Mutations in a nanobody directed at a bacterial family 1 glycosyl transferase

The binder covers a largely nonpolar surface on a bacterial family 1 glycosyl transferase, formed by one side of a helix, the neighbouring strands and their adjoining loops. Nothing here is measured in an assay: all structures and effects on binding are computed predictions.

Target sequence: MSVTVCLAPARTIDYPEGGGHLWVYLNWALALRATGCRVIWLEGVDLDESASPAPSGRRRGDIDVRECLAILKKRLEPYGLVDAVALFPLNGKPLPRDLAEGCLDLEAAAEADLLLNLWHSLPPAVVSRFRRSAFVDTDPGLSR

Starting nanobody sequence: EVQLVESGGGLVQAGGSLRLSCVASGIIIDNNLMAWYRQPPGNERDWVATIILGLTAYADSVKGRFTVSRDNAKNTLYLQMNSLEPEDTATYYCWDPRRDIWGQGTLVTVSS

Predicted structure:
Amino acid sequence: MSVTVCLAPARTIDYPEGGGHLWVYLNWALALRATGCRVIWLEGVDLDESASPAPSGRRRGDIDVRECLAILKKRLEPYGLVDAVALFPLNGKPLPRDLAEGCLDLEAAAEADLLLNLWHSLPPAVVSRFRRSAFVDTDPGLSR
Amino acid sequence: EVQLVESGGGLVQAGGSLRLSCVASGIIIDNNLMAWYRQPPGNERDWVATIILGLTAYADSVKGRFTVSRDNAKNTLYLQMNSLEPEDTATYYCWDPRRDIWGQGTLVTVSS
């Protein structure tokens, strides 16, 4: 019987082209799978900025959440993690159906044996859904 | 420089017990993912046990007989092996899979 670990990265969906941060979380995911664990990749989605017209404050990241998810899934595909992606809404309202289809939801993710929380701002209401959780600071030079 | 050093292996009679240690230097293992593997003579390495943040998992062949634990103050990972059988004869390795670092191994021989 394998252990299922839900890995909560620090919002990689917001930085789909950020290679260095993604590799920190991928290293955790791949190490977990190498030791027989199943992995769920949990991402929080901010829909309040997407509920308006085009996001304000245009930068390179002015891509809507659907494009960000597609880019993330493309980056996860070589590692077999696409079907492991779970989404939860940061605003607490249900995800739009087109976004929710193709991903696990928070209820499915919360069946994991362990939440490995790599995001210091993960909402306490999400953390409390898990039977066991731990926070791991991925920025050791700045963790103190 | 990161090192993992196993110890505690030896010759033991079937039904006996041994406790293996893996002392880590250059890393802190208290929030780390660590594993035990074993390599029986003439065979490939087989997974034995995993520990992550106090949660443990075991290969079916060792469940109920082996227990993995850690002592964070000593930066040490343990494998308690009880009710040993001749098929447990192997070189036992600890492994840090995130850094892909193996110890040198410690030989366990279980005689009938």

Residues are numbered sequentially along each chain, without an antibody numbering scheme. In the starting design, binder residues Leu33 (CDR1), Tyr37 (framework), Thr50 (CDR2) and Trp95, Pro97 and Arg98 (CDR3) meet the target helix between Trp28 and Thr35. Ile52, Leu53 and Leu55 of CDR2 lie against target Asp113, Leu114, Arg132 and Ala134. Each candidate is made from and compared with the working design, the best one so far.

1. This candidate has alanine in place of Thr50, phenylalanine in place of Leu53 and methionine in place of Gly54. Thr50 hydrogen-bonds to the backbone of target Thr35, Leu53 touches target Ala134 and bonds through its backbone to Arg132, and Gly54 grazes that arginine. With these mutations, the binder is expected to bind far less tightly. No reliable binding pose emerges, so contacts cannot show which mutation is responsible.

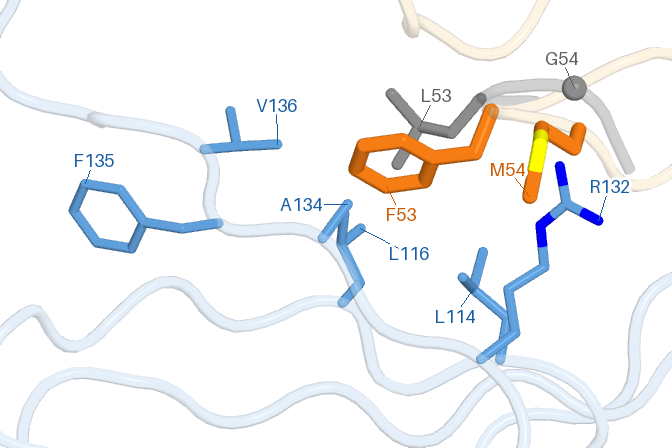
Phe53 and Met54 (orange) in place of Leu53 and Gly54 (gray), overlaid on the earlier pose, with target Leu114, Leu116, Arg132, Ala134 and Val136 (blue). Each close-up shows one of several predicted models, with close polar atoms joined by dashes; the text goes by what most predictions agree on, which may be fewer bonds.

2. Tyrosine is evaluated in place of Leu53, which rests on target Ala134. This binder is predicted to bind far more strongly and becomes the working design. Tyr53 keeps the backbone hydrogen bond to target Arg132 and spreads across Leu114, Leu116, Ala134 and Val136. The broad ring probably buries nonpolar strand surface that leucine leaves uncovered.

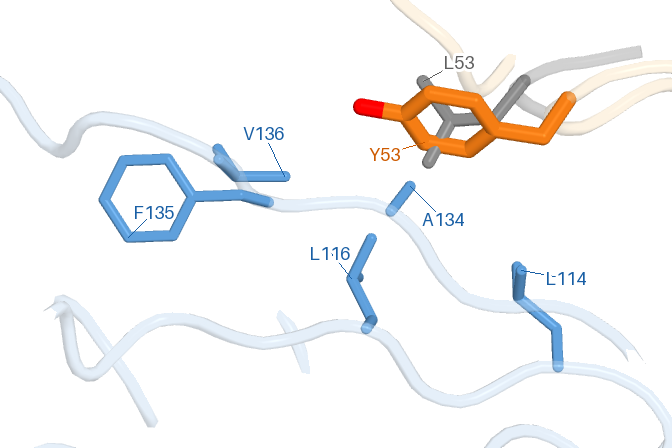
Tyrosine in place of Leu53, with target Leu114, Leu116, Ala134 and Val136.

3. Valine goes in place of Tyr53, the ring covering that strand patch. The variant is predicted to be affinity-lowering. Val53 touches target Leu114 and Ala134 but loses Leu116, Val136 and the bond to Arg132, while binder Leu55 leaves target Val3. Valine seems too short to span the patch, and tyrosine stays.

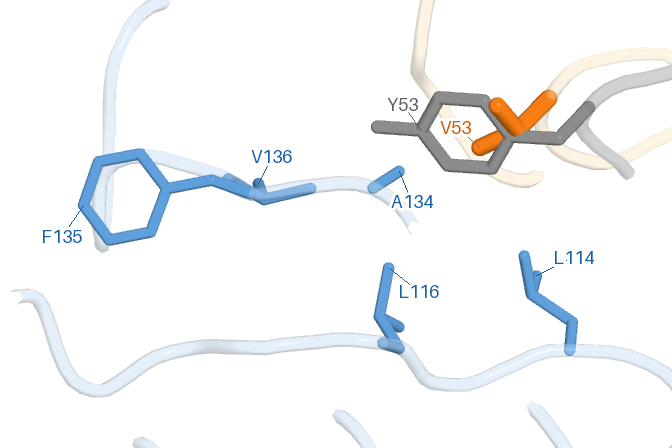
Valine in place of Tyr53, with target Leu114, Leu116, Ala134 and Val136.

4. This candidate has isoleucine in place of Thr50, leucine in place of Tyr53 and leucine in place of Asp100. The old residues respectively bond to target Thr35, cover the strand patch and brush target Arg144. With these mutations, much weaker binding is expected. Ile50 touches target Val3 and Thr35 without the hydrogen bond, Leu53 reaches only Ala134 and Val136, and Leu100 has no stable partner. Binder Ala35, Trp47 and Leu55 also lose contacts. The missing bond and ring may both contribute.

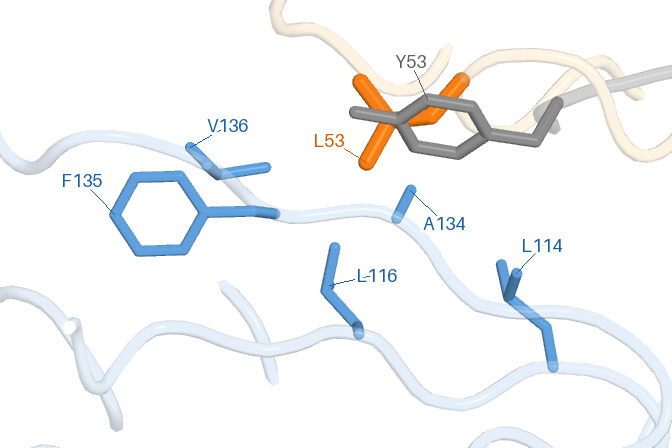
Leucine in place of Tyr53, with target Leu114, Leu116, Ala134 and Val136.

5. Glutamine is evaluated in place of Arg99, a CDR3 residue that only skims target Arg144. This binder is predicted to bind more weakly than the working design. Gln99 makes no lasting target contact, and binder Leu33 gains one with target Thr35. These contacts do not explain the loss.

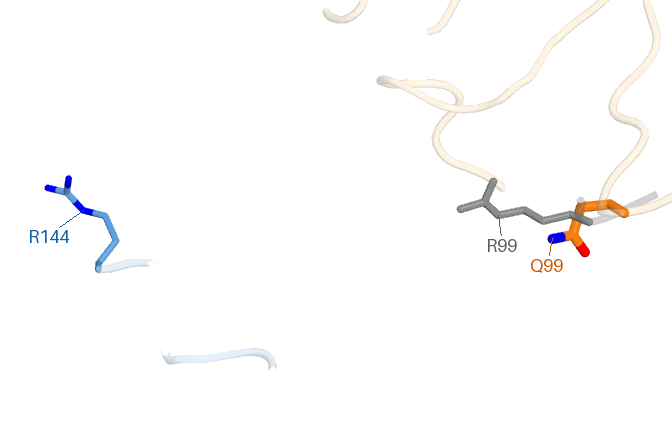
Glutamine in place of Arg99, with target Arg144.

6. Isoleucine goes in place of Arg98, which in the working design lies against target Trp28 and bonds through its backbone to Asn27. The variant is computed to be affinity-enhancing and is carried forward. Ile98 keeps both interactions. A compact nonpolar side chain may suit the tryptophan surface better than a flexible, charged one, although the partners are unchanged.

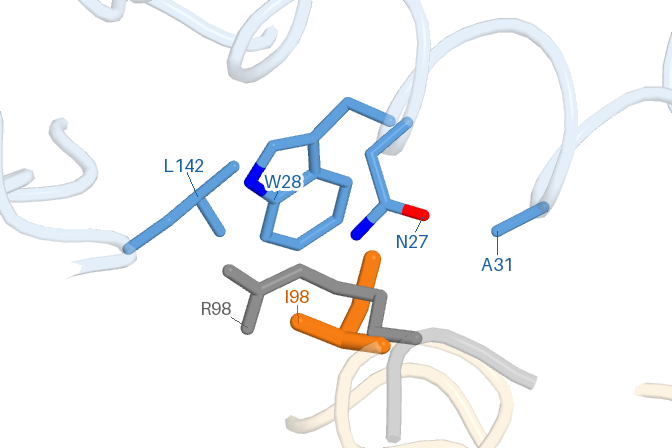
Isoleucine in place of Arg98, with target Asn27, Trp28, Ala31 and Leu142.

7. This candidate has serine in place of Asp30, serine in place of Gly54 and aspartate in place of Ala57. Asp30 in CDR1 has no stable partner, Gly54 grazes target Arg132, and Ala57 in CDR2 grazes target Ser2 and Val3. With these mutations, the binder is expected to bind far less tightly. The serines add no contacts, and Asp57 rests on target Ser2. Binder Ile98 gains target Ala31, but Tyr53 loses its bond to Arg132. A charge near nonpolar Val3 may be costly, though no mutation is isolated.

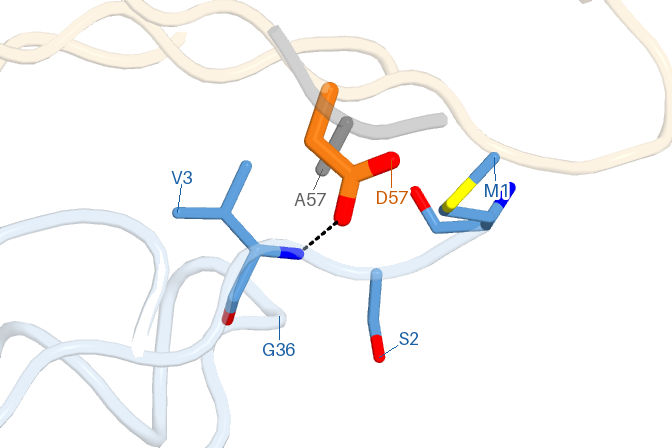
Aspartate in place of Ala57, with target Met1, Ser2, Val3 and Gly36.

8. Proline is evaluated in place of binder Ala35, a CDR1 residue that sits against target Thr35. This binder is predicted to bind more weakly than the working design. Pro35 still touches the threonine, while binder Trp95 loses contact with it and Leu33 gains contact. Proline's rigid ring and missing amide hydrogen may disturb the local backbone and shift its neighbours.

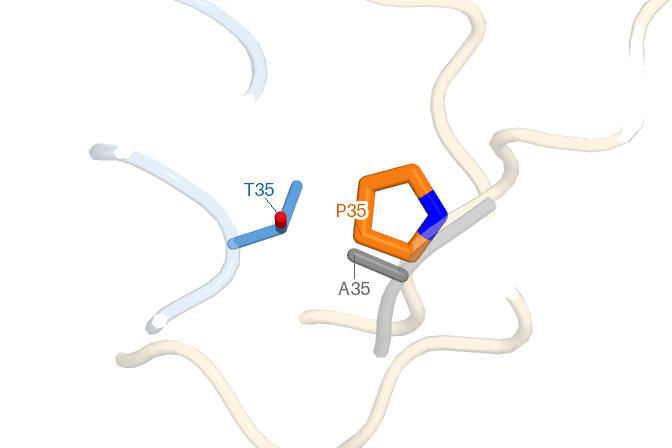
Proline in place of binder Ala35, with target Thr35.

9. Methionine goes in place of Tyr58, a CDR2 residue with no persistent target contact. The variant is predicted to be roughly affinity-preserving. Met58 also stays clear of the target, which probably explains the tolerance. The working design keeps tyrosine.

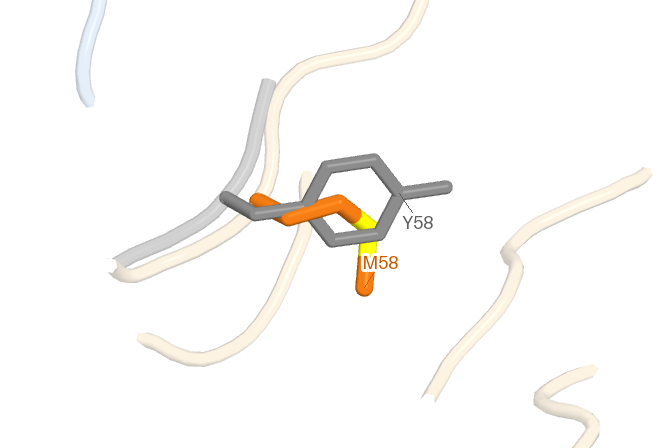
Methionine in place of Tyr58, with no target residue near enough to draw.

10. This candidate has glycine in place of binder Ala35, whose methyl group meets target Thr35. With glycine, the binder is expected to bind much less tightly. Gly35 loses that contact, although binder Leu33 picks one up with the same threonine. Removing the methyl probably leaves a gap and loosens the backbone.

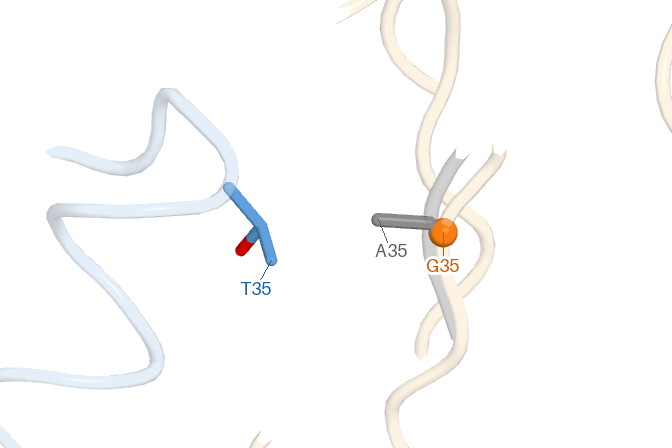
Glycine in place of binder Ala35, with target Thr35.

11. Phenylalanine is evaluated in place of Leu55, which nestles among target Val3, Asp113, Leu114 and Arg132. Modelled binding is weaker than for the working design. Phe55 touches the same residues, so the larger side chain finds no new partner, and its flat ring may fit less well than branched leucine.

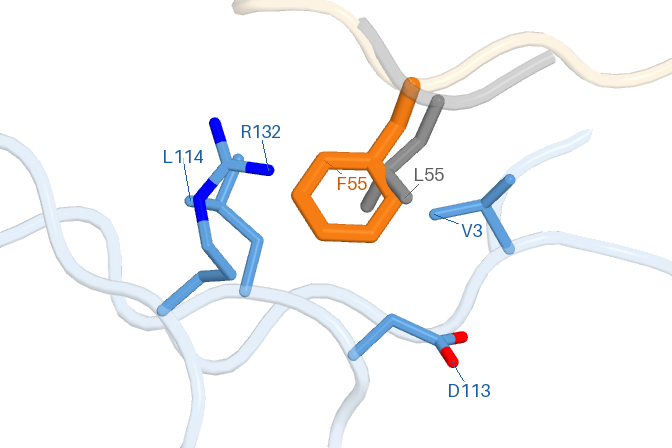
Phenylalanine in place of Leu55, with target Val3, Asp113, Leu114 and Arg132.

12. This candidate has leucine in place of Thr50, glutamate in place of Gly54 and serine in place of Ile98. The old residues respectively bond to target Thr35, graze Arg132, and engage Asn27 and Trp28. The variant is predicted to be strongly affinity-lowering. The binder adopts a different pose, with Leu50 on target Trp28, Glu54 without a stable partner and Ser98 brushing target Met1 and Val3. Altering both helix contacts together plausibly unseats it, but the effects cannot be separated.

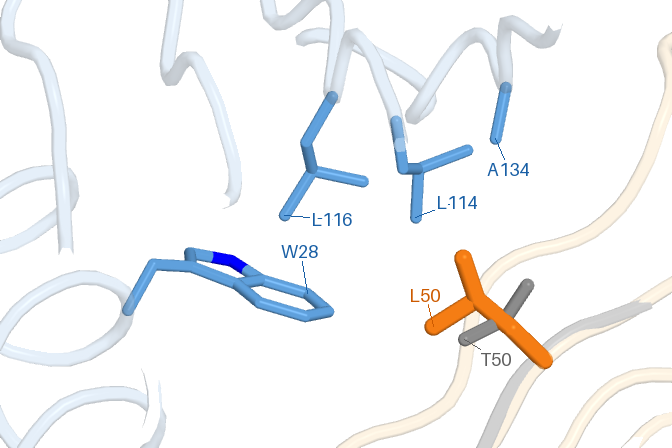
Leucine in place of Thr50, the old binder overlaid on the new pose, with target Trp28, Leu114, Leu116 and Ala134.

13. Leucine goes in place of Ile52, which leans on target Leu114. With this mutation, the binder is expected to bind less tightly. Leu52 keeps the same partner, so the contacts leave the loss unexplained. Isoleucine's branching close to the backbone may better support the shape of CDR2.

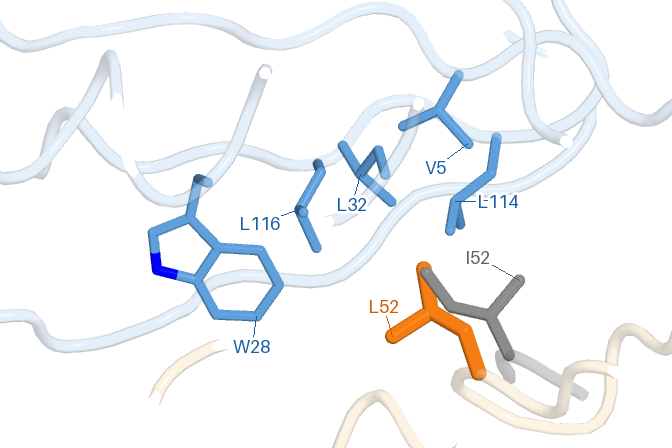
Leucine in place of Ile52, with target Val5, Trp28, Leu32, Leu114 and Leu116.

14. Asparagine is evaluated in place of Thr50, which both presses against target Thr35 and bonds to its backbone. This binder is predicted to bind far more weakly than the working design. Asn50 keeps that bond and adds one to the threonine side chain, but the packing is lost, as is the contact of binder Trp47 with target Gly36. Close fit appears to matter more here than an extra hydrogen bond.

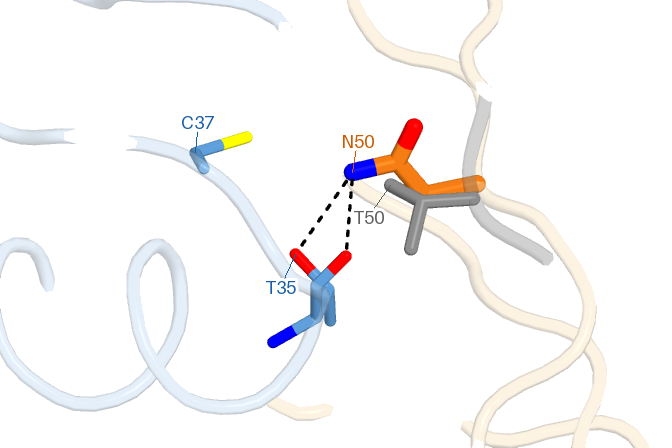
Asparagine in place of Thr50, with target Thr35 and Cys37.

15. Glutamate goes in place of Pro97, which lies on target Ala31 and Thr35. The variant is computed to be strongly affinity-lowering. It yields no dependable pose from which to read contacts. The mutation may both relax CDR3 and bring a charge to a largely nonpolar helix face.

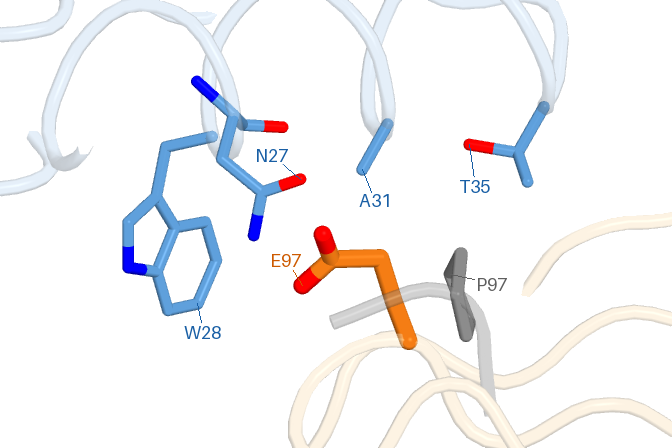
Glutamate in place of Pro97, overlaid on the earlier pose, with target Asn27, Trp28, Ala31 and Thr35.

16. This candidate has tyrosine in place of Leu33, glutamate in place of Gly54 and aspartate in place of Thr56. Leu33 contacts target Trp28, Ala31 and Leu32, while Gly54 and Thr56 skim target Arg132 and Val3, respectively. With these mutations, the binder is expected to bind more tightly, and all three are kept. Tyr33 retains the old partners, adds packing and a hydrogen bond with target Thr35, and bonds to the backbone of Ala31 and Leu32. Glu54 forms a salt bridge with target Arg132, and Asp56 stays marginal. Binder Tyr53 loses target Leu114 and its bond to Arg132, and Pro97 loses Ala31. The new interactions probably outweigh these losses, but no single mutation can be credited.

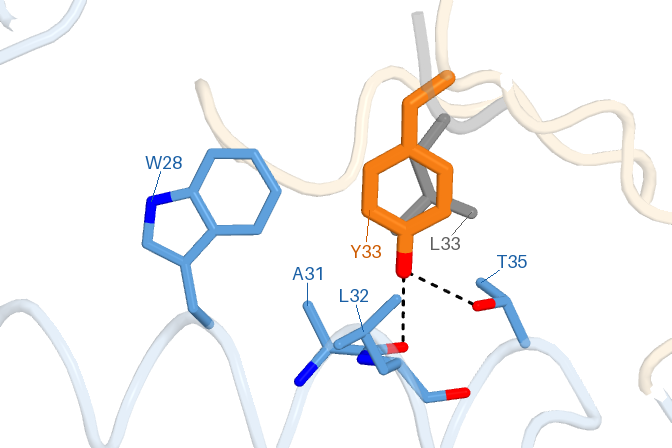
Tyrosine in place of Leu33, with target Trp28, Ala31, Leu32 and Thr35.

Candidate 16 is the best design overall. It differs from the start by Tyr33, Tyr53, Glu54, Asp56 and Ile98, and is predicted to bind far more strongly, with a confidently modelled interface.

Final sequence: EVQLVESGGGLVQAGGSLRLSCVASGIIIDNNYMAWYRQPPGNERDWVATIIYELDAYADSVKGRFTVSRDNAKNTLYLQMNSLEPEDTATYYCWDPIRDIWGQGTLVTVSS

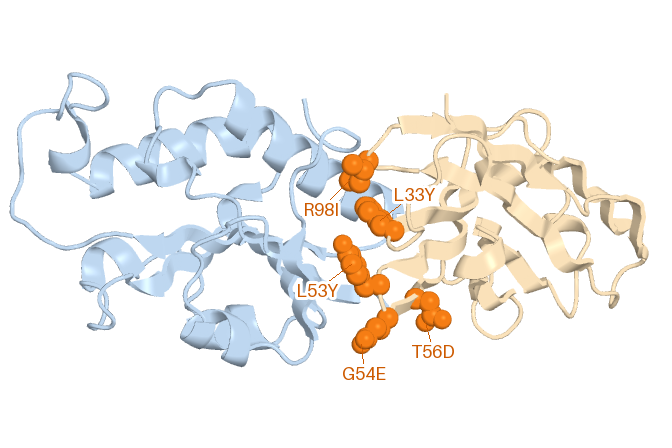
The final complex, with the target pale blue, the binder pale orange and the side chains that differ from the start as orange spheres.

The predictions favor a binder that covers the target's nonpolar strands while fitting closely around its helix. The clearest gains come from tyrosine at binder position 53, over target Leu116 and Ala134, and isoleucine at 98, against Trp28. Tyrosine at 33 along the helix and glutamate at 54 beside target Arg132 are supported only together with Asp56, and the same glutamate also appears in a much poorer candidate.

Around target Thr35, the predictions favor keeping compact binder residues: alanine at 35, proline at 97, and threonine at 50, which both packs and hydrogen-bonds. Binder Tyr37, Trp47 and Trp95 complete this region but are untested. Isoleucine at 52 and leucine at 55 are preferred to the nonpolar alternatives tried, and arginine at 99 is preferred to glutamine despite little contact. The changes to avoid are shortening the side chain at 53, replacing Thr50, placing glycine or proline at 35, and introducing an acidic residue at 97 or, less certainly, at 57.